Designing a nanobody against an Acinetobacter YbjN domain protein

How does a binder grip a surface where charged and oily side chains lie side by side? The site on this YbjN domain-containing protein from Acinetobacter spans several strands, their loops and a neighboring helix. Covering its hydrophobic groups can pay, but covering a charge without offering a partner costs the water that surrounded it. All structures and effects on binding here are estimates from modelling, and none has been tested experimentally.

Target: MLYDEQQVNLTALVNVLKNAFFNVSDIEEDRFRVIVDEFPIFIKFDTEKKRIQLSSLDRVKEHTPSLYLELLEAVNTSNRSLINVHSSVEMYEGFIFLHVEQDISYSKGLIIEQFVELLRLFDKITVAVYRSYIEPVINKN

Starting nanobody: QVQLQESGGGLVQAGGSLRLSCAASGSNANPNSMGWYRQAPGKQREFVAISARFGTDYAGSVKGRFTISRDNAKNTVYLQMNSLEPEDTAVYYCNVGLGYVQYWGQGTQVTVSA

Computed backbone of the complex, before any changes:
């Protein structure tokens, strides 16, 4: 089903995901959460730029300066190798977090079935980033 | 809002075991992480264990003696504490993470006598 640009809004996507039997929660003016494979993915609307952002933010390991530097190199390698997502590592309250994000444009409309499949793929890519690039560094330290 | 309720604390002799549990309510979303911290009298709150999407981690002082597990269907985290020592005496706090937002329980007292 193709939604044109004017049909794409937060309420419409929340309803699409609920009708596809996803758990949707923490609905705010421009954002909400959806559970994919037992863990939350954050969805944020940018109506000015006509974009939907998917993001995942997951704790990886306790921070040390040397580990953080190695993980910076690992995500740089991941970003050169994987398409359609952007990954970073961030330090917050003594821990290193993996942040994966993807923007989806709806400026010319949105195919709803592709959006749902892209959401599931985003979860799998997040796991692949961790397993292929982050975990090997964690295991050497 | 997420509300946390710890249970399972109490008094135990050294060498004994306790199992703590913490149930999250007020949200139907699986948290990114669930874990345990503790605070002994006159000390800073310290990390004990965490269960997160990509794995578990333990403080060095409890590794091998404590085991964290979680039940995402019940939004509940457990801490199995074996081979307890007097220095494990503290108030144990449940911690739940949703992105950067952290939620804390009220704490449950664990007292290990010699």
């Amino acid at each position: 089903m193709l939604y044109d640009e004017q049909q794409v809004n937060l309420t419409a996507l929340v309803n699409v995901l609920k009708n596809a039997f996803f758990n949707v929660s923490d609905i705010e003016e421009d954002r909400f959460r959806v559970i994919v494979d037992e863990f939350p993915i954050f969805i944020k609307f940018d109506t000015e730029k006509k974009r939907i952002q998917l993001s995942s933010l997951d704790r990886v390991k306790e921070h040390t300066p040397s580990l953080y530097l190695e993980l910076l190199e690992a995500v740089n390698t991941s970003n050169r190798s994987l398409i359609n997502v952007h990954s970073s590592v961030e330090m917050y309250e003594g821990f290193i977090f993996l942040h994966v994000e993807q923007d989806i444009s709806y400026s010319k409309g949105l195919i709803i079935e592709q959006f749902v499949e892209l959401l599931r793929l985003f979860d799998k890519i997040t796991v692949a980033v961790y397993r292929s690039y982050i975990e090997p560094v964690i295991n050497k330290n | 809002q997420v509300q946390l309720q710890e249970s399972g604390g109490g008094l135990v002799q050294a060498g004994g075991s306790l199992r703590l549990s913490c149930a999250a309510s007020g949200s139907n979303a699986n948290p990114n992480s669930m874990g345990w911290y503790r605070q002994a009298p006159g000390k800073q709150r310290e990390f004990v264990a965490i269960s997160a999407r990509f794995g578990t981690d333990y403080a060095g002082s409890v590794k091998g003696r404590f085991t964290i597990s979680r039940d995402n269907a019940k939004n509940t985290v457990y801490l199995q504490m074996n081979s307890l020592e007097p220095e494990d005496t503290a108030v144990y706090y449940c911690n739940v993470g949703l992105g950067y937002v952290q939620y804390w329980g009220q704490g449950t007292q664990v007292t290990v006598s010699a």

Residues are numbered sequentially along each chain, without an antibody numbering scheme. Every edit is to the nanobody, and each candidate is compared with the template, the best design so far.

1. What does A29W+N32I+R53F do to the starting design? In CDR1, Ala29 grazes the target's Ser25, Arg33 and Ile35, while Asn32 rests on its Pro40 and hydrogen-bonds to its Leu57 backbone. In CDR2, Arg53 packs against the target's Phe39, hydrogen-bonds to Ser56 and forms salt bridges with Asp58 and Asp123. Predicted affinity falls sharply, and no reliable pose emerges. Stripping the acids of their partner is a plausible cause, though the three edits cannot be separated.

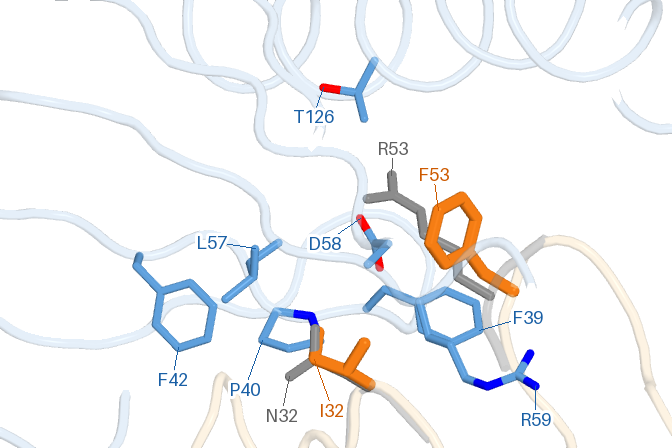
R53F and N32I are laid onto the earlier pose near the target's Phe39, Pro40, Leu57 and Asp58, with old side chains gray, new ones orange and target residues blue. These views use one predicted model apiece and draw its polar contacts as dashes; the discussion ignores those that don't recur across predictions.

2. How does A29D+I50Y+Y100F fare? Ala29 makes only light contact, Ile50 in CDR2 lies against the target's Arg59, and Tyr100 in CDR3 packs on its Leu57 and Tyr92 and hydrogen-bonds to Glu90. The modelled interaction is about as strong as before, so the template stays. Asp29 gains a salt bridge to the target's Arg33, and Tyr50 reaches its Phe95 and Val60 backbone, but Phe100 keeps only Leu57. Gains and losses may cancel.

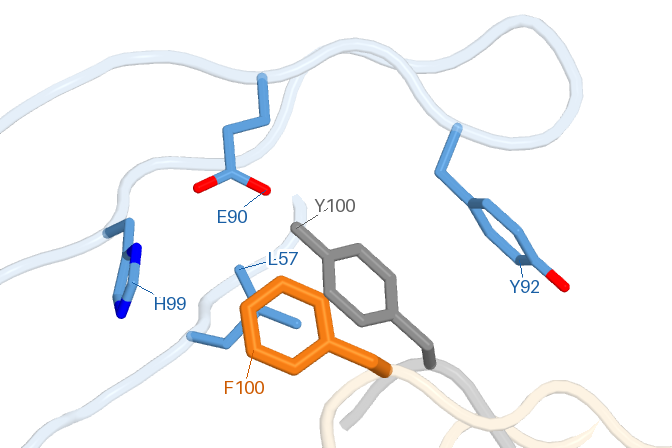
Y100F is shown with the target's Leu57, Glu90, Tyr92 and His99.

3. What follows from R53V+F54T+G99W? Arg53 pairs with the target's acids, and Phe54 beside it packs against the target's Asp58 and the helix residues Thr126, Val127 and Tyr130. Gly99 in CDR3 just brushes the target's Phe42, Leu57 and Phe97. The combination is predicted to destabilize the complex severely, leaving its arrangement uncertain. CDR2 loses both a charge and an aromatic ring, which probably matters, but the tryptophan could also be too bulky.

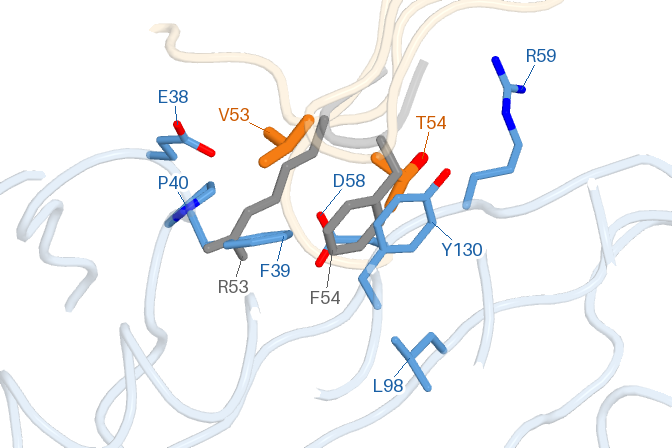
R53V and F54T appear with the target's Phe39, Asp58, Arg59 and Tyr130.

4. What about L98N, at a CDR3 leucine that leans on the target's Arg33? Predicted affinity rises, and this candidate becomes the template. Asn98 still packs against Arg33, adds the target's Phe42 and hydrogen-bonds to its Asp26. An amide likely suits this charged edge better than a hydrocarbon does. Elsewhere, the binder's Asn32 gains a hydrogen bond to the target's Asp58, while Arg53 loses its bond to Ser56.

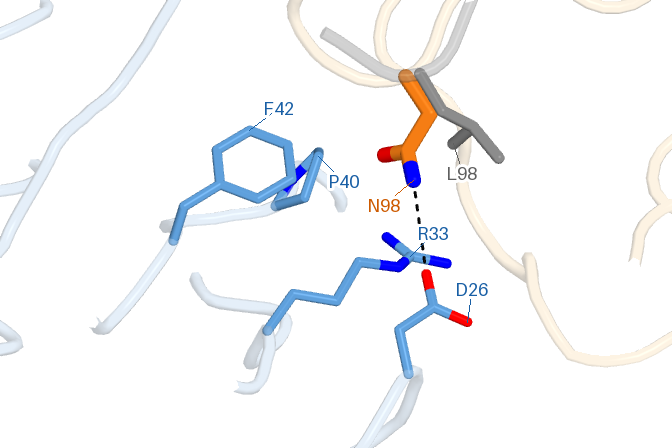
L98N is drawn with the target's Asp26, Arg33, Pro40 and Phe42.

5. Where does N32S+G99Y+Y100R lead? Asn32 contacts the target's Pro40, Leu57 and Asp58, Gly99 hardly reaches its Phe42 and Leu57, and Tyr100 meets its Leu57, Glu90 and Tyr92. The modelled interaction gets stronger, and all three edits enter the template. Tyr99 packs on the target's Phe42 and Leu57 and hydrogen-bonds to Ser55 and His99. Arg100 keeps Leu57 and forms a salt bridge with Glu90, while the binder's Gln102 settles against Tyr92. Ser32 makes only glancing contact. Fuller coverage of the strands and the new charge pair are likely contributors, although no edit is tested alone.

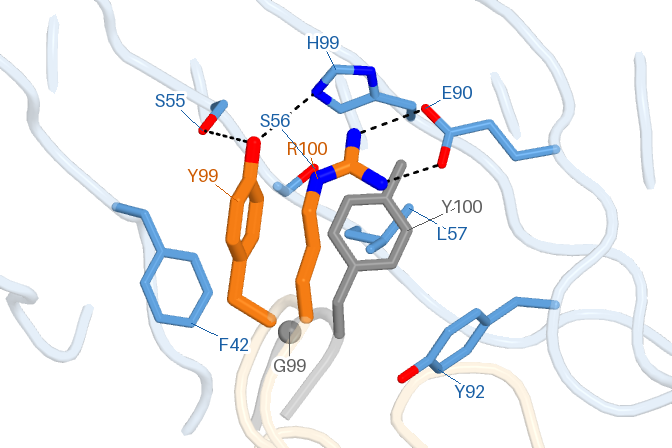
Y100R and G99Y are shown with the target's Phe42, Ser55, Leu57, Glu90 and His99.

6. Does S33N matter, given that Ser33 in CDR1 has no steady contact with the target? It is predicted to be very harmful and is dropped. Asn33 merely skims the target's Arg59 and Phe97. Meanwhile the binder's Asn30 loses its packing on Glu38, Asn98 its packing on Arg33, and Tyr99 its bond to His99. The larger side chain may disturb how the loops sit.

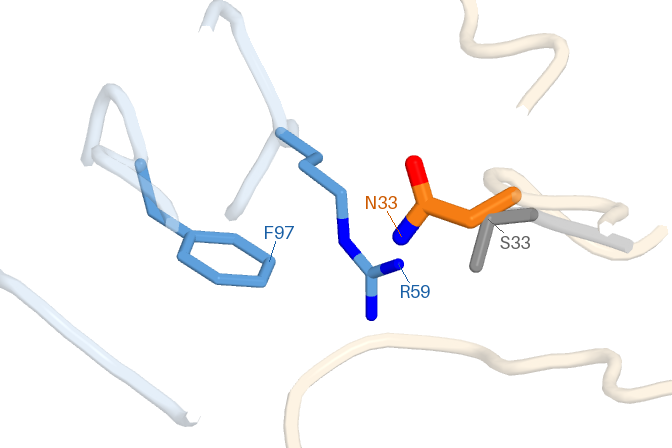
S33N appears with the target's Arg59 and Phe97.

7. And V101T, at a CDR3 valine that also lacks steady target contact? Predicted affinity holds level, and the template is kept. Thr101 finds no partner either, so exchanging a methyl for a hydroxyl seems to matter little, even though Tyr99 loses its bond to the target's Ser55.

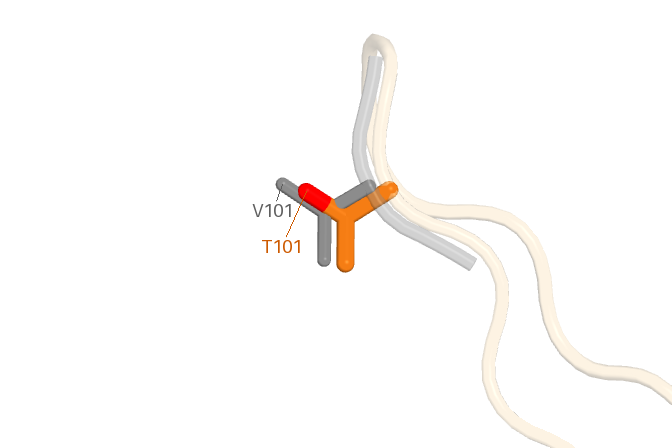
V101T is shown with no target residue near enough to draw.

8. What happens with S32D+I50V+F54K? Ser32 lies lightly against the target's Phe39, Pro40, Phe42 and Leu57, Ile50 rests on its Arg59, and Phe54 meets its Asp58, Val127 and Tyr130. The modelled interaction gets much weaker, with no dependable pose to inspect. Two charges arrive in largely hydrophobic surroundings, and either could be costly to bury. The shorter valine may contribute too.

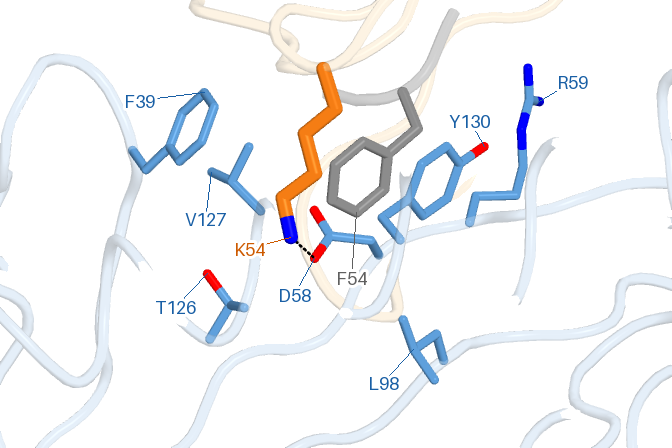
F54K is drawn with the target's Asp58, Leu98, Thr126, Val127 and Tyr130.

9. What is one more methylene worth in D57E? Asp57 in CDR2 forms a salt bridge with the target's Arg59 and sits near the like charge of its Glu62. Predicted affinity falls, so aspartate stays. Glu57 pairs with the target's Lys61 instead and remains close to Glu62. The binder's Tyr37 gains a hydrogen bond to Arg59, and Asn98 loses its packing on Arg33. These exchanges do not clearly explain the decline.

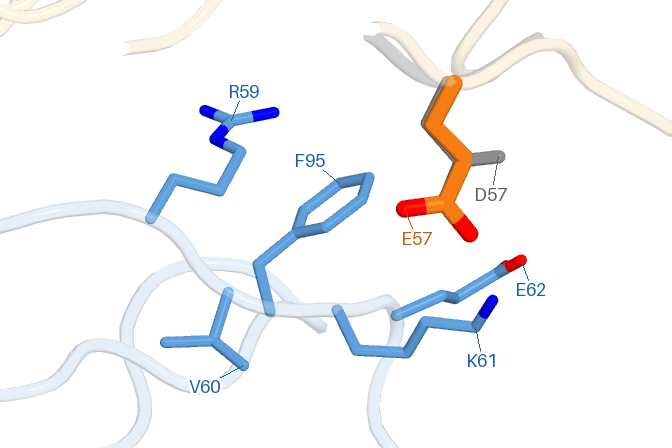
D57E is shown with the target's Arg59, Lys61 and Glu62.

10. How does the complex respond to S27A? Ser27 in CDR1 hydrogen-bonds to the target's Asp26 and, through its backbone, to Ser25. The edit is predicted to be harmless but brings no gain, and it is not retained. Ala27 only brushes these residues and the target's Arg33. Water can probably replace such bonds at the rim at little cost.

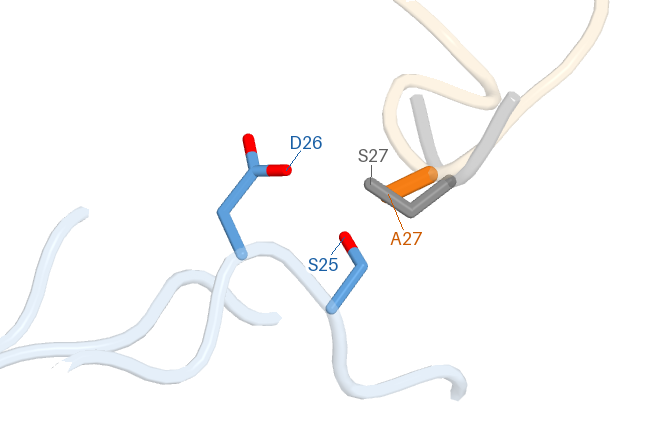
S27A appears with the target's Ser25 and Asp26.

11. What comes of N30K+N98K+Q102Y? Asn30 in CDR1 packs on the target's Ile35 and Glu38 and makes backbone-mediated hydrogen bonds with Arg33 and Glu38. Asn98 bonds to the target's Asp26 and Arg33 and touches Phe42, while Gln102 rests on its Tyr92. Predicted affinity falls steeply. Yet Lys30 forms a salt bridge with Glu38, Lys98 forms one with Asp26, and Tyr102 adds contact with the target's Phe97. Against that, the packing on Ile35 and Phe42 at these positions disappears, and Lys98 sits beside the positive Arg33. Repulsion and poorer fit may outweigh the new pairs.

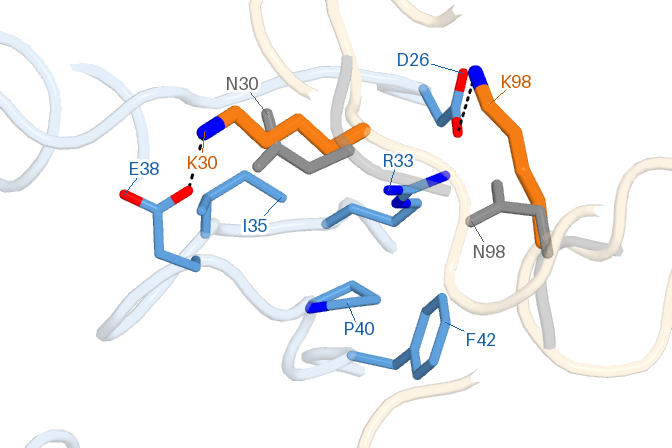
N98K and N30K are drawn with the target's Asp26, Arg33, Ile35, Glu38 and Phe42.

12. What does N28Y do at a CDR1 asparagine that scarcely reaches the target's Asp26 and Arg33? The modelled interaction is essentially unchanged, and the template stands. Tyr28 packs on Asp26, but Ser27 loses its bond to that residue, and Tyr99 loses its bonds to the target's Ser55 and His99. The added packing may offset these losses, or the bonds may be worth little.

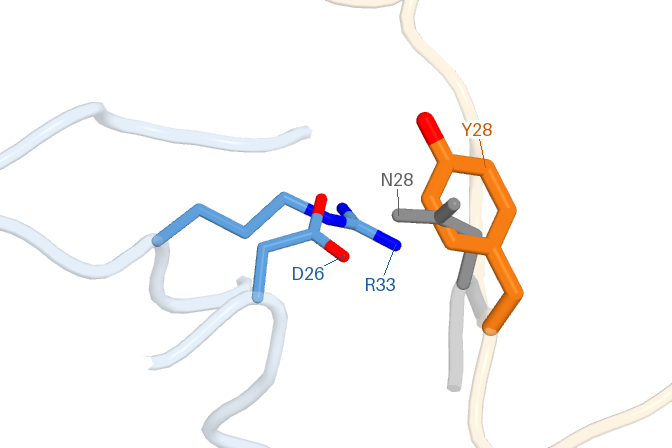
N28Y is shown with the target's Asp26 and Arg33.

13. How about N28H+P31Y+R100W? Asn28 grazes the target's Asp26 and Arg33, Pro31 in CDR1 grazes its Arg33 and Pro40, and Arg100 packs on its Leu57 and pairs with Glu90. Together the edits are predicted to destabilize the complex greatly. None of the new rings packs firmly, and Trp100 abandons both partners, barely reaching the target's Arg31 and Phe42. That loss is a likely cause, though removing the proline may also loosen CDR1.

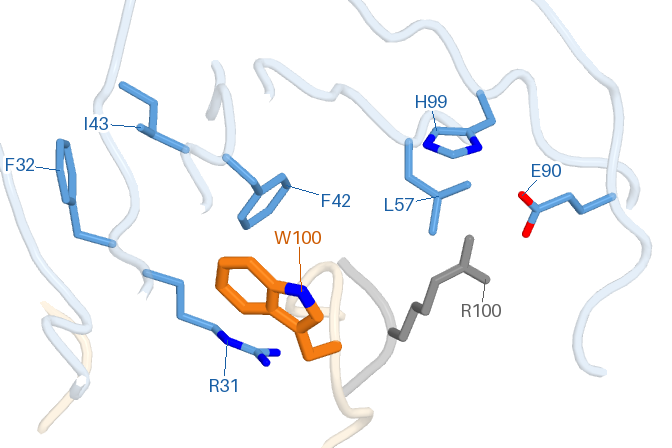
R100W appears with the target's Arg31, Phe42, Leu57 and Glu90.

14. What changes with A52G, where the CDR2 alanine lightly touches the target's Phe39 and Arg59? The edit is predicted to be helpful and joins the template. Gly52 itself only skims Phe39. However, the framework's Tyr37 now hydrogen-bonds to the target's Arg59 and packs on Phe95, and Arg53 bonds to the target's Pro40 backbone. Phe54 gives up Val127, and Asp57 its salt bridge to Arg59. Removing the methyl may let the loop and framework settle more comfortably.

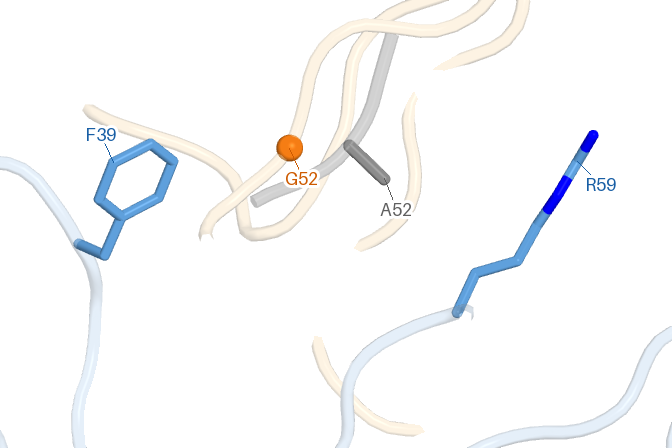
A52G is drawn with the target's Phe39 and Arg59.

15. What is the effect of S32F+R53K+F54H? Ser32 sits lightly against the target's surface around Pro40 and Leu57. Arg53 engages the target's Phe39, Pro40, Val127, Asp58 and Asp123, and Phe54 its Asp58, Leu98, Thr126 and Tyr130. A large fall in affinity is predicted, and the model cannot place the binder with confidence. Lysine keeps the charge but lacks arginine's broad hydrogen-bonding group, histidine is more polar than phenylalanine, and Phe32 may crowd the interface. Any of these could be responsible.

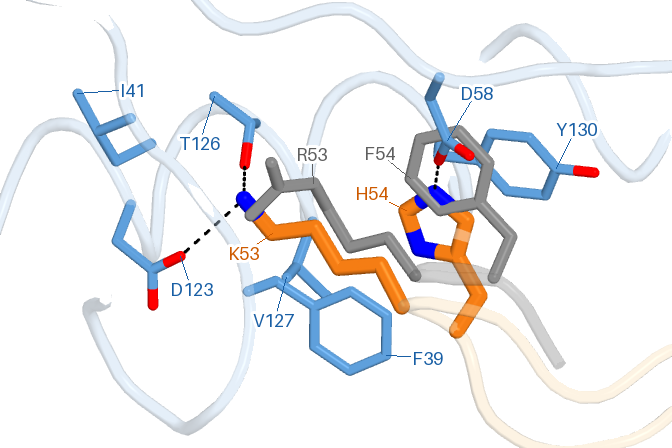
R53K and F54H are shown with the target's Phe39, Asp58, Asp123 and Tyr130.

16. How does S33N behave with Gly52 in place, while Ser33 still has no steady target contact? Again the modelled interaction gets far weaker. Asn33 grazes the target's Arg59, the framework's Phe47 loses Phe95, and Tyr99 loses its bonds to Ser55 and His99. New packing of Phe54 on the target's Val127 and Arg100 on its Tyr92 does not compensate. The repeated result suggests that this position has little room, although the contacts do not establish why.

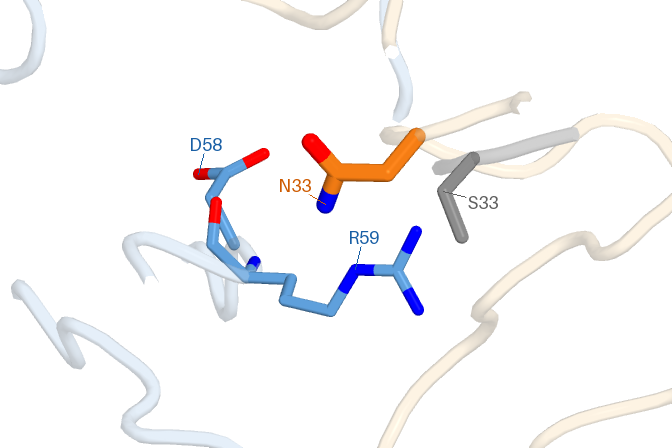
S33N appears with the target's Asp58 and Arg59.

17. What does F54D do on its own, replacing the ring that lies against the target's Asp58, Leu98, Thr126 and Tyr130? Predicted affinity falls dramatically, and no trustworthy pose remains. Aspartate removes the hydrophobic surface and would put a negative charge beside Asp58. Since the candidates carrying threonine, lysine or histidine here also lose heavily, a need for nonpolar packing is the simplest reading.

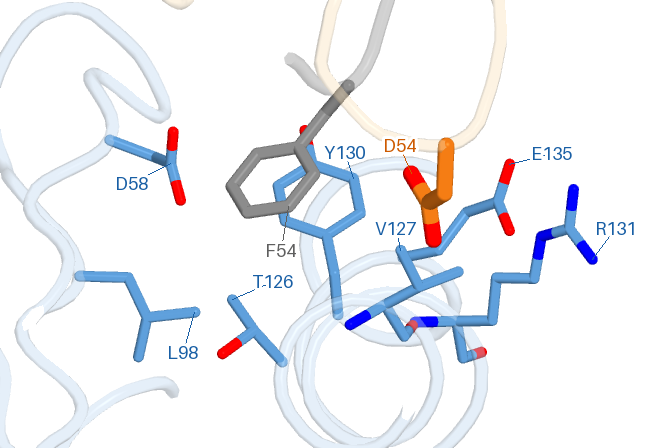
F54D is drawn with the target's Asp58, Leu98, Thr126, Val127 and Tyr130.

The best design overall is candidate 14, which carries N32S+A52G+L98N+G99Y+Y100R. Its interface is modelled with confidence, and its predicted affinity is far above that of the starting nanobody.

Final nanobody: QVQLQESGGGLVQAGGSLRLSCAASGSNANPSSMGWYRQAPGKQREFVAISGRFGTDYAGSVKGRFTISRDNAKNTVYLQMNSLEPEDTAVYYCNVGNYRVQYWGQGTQVTVSA

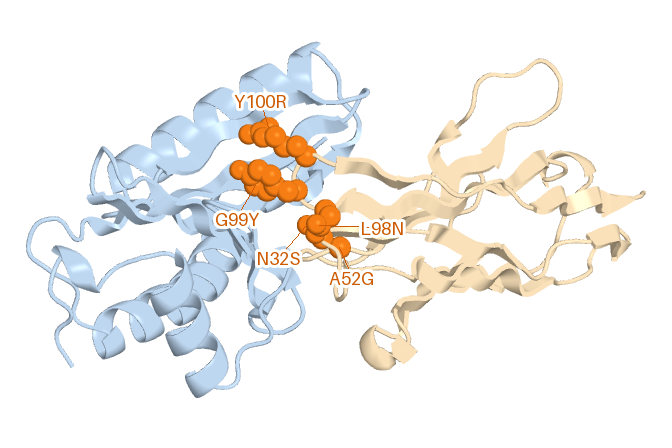
The final complex shows the target in pale blue and the binder in pale orange, with side chains that differ from the start as orange spheres.

So what does this target want? In CDR2, the predictions favor a hydrophobic ring at position 54, against the target's Leu98, Thr126 and Tyr130, and arginine at 53, paired with its Asp58 and Asp123. The case for Arg53 is less direct, because it is never changed alone. Glycine is preferred to alanine at 52, and aspartate, which ends up paired with the target's Lys61, to glutamate at 57.

In CDR3, they favor a neutral amide at 98 beside the target's Arg33, and, as a set with Ser32, tyrosine at 99 over its Phe42 and Leu57 and arginine at 100 facing its Glu90. Asn30 holds the target's Ile35 and Glu38 region, while Tyr37, Phe47 and Ile50 gather around its Arg59. Binder positions 27, 28 and 101 tolerate the single edits tried.

The predictions argue against a charged or polar residue at 54 and against enlarging Ser33 to asparagine. More tentatively, they discourage lysine beside the target's Arg33 and large rings that displace charge pairs.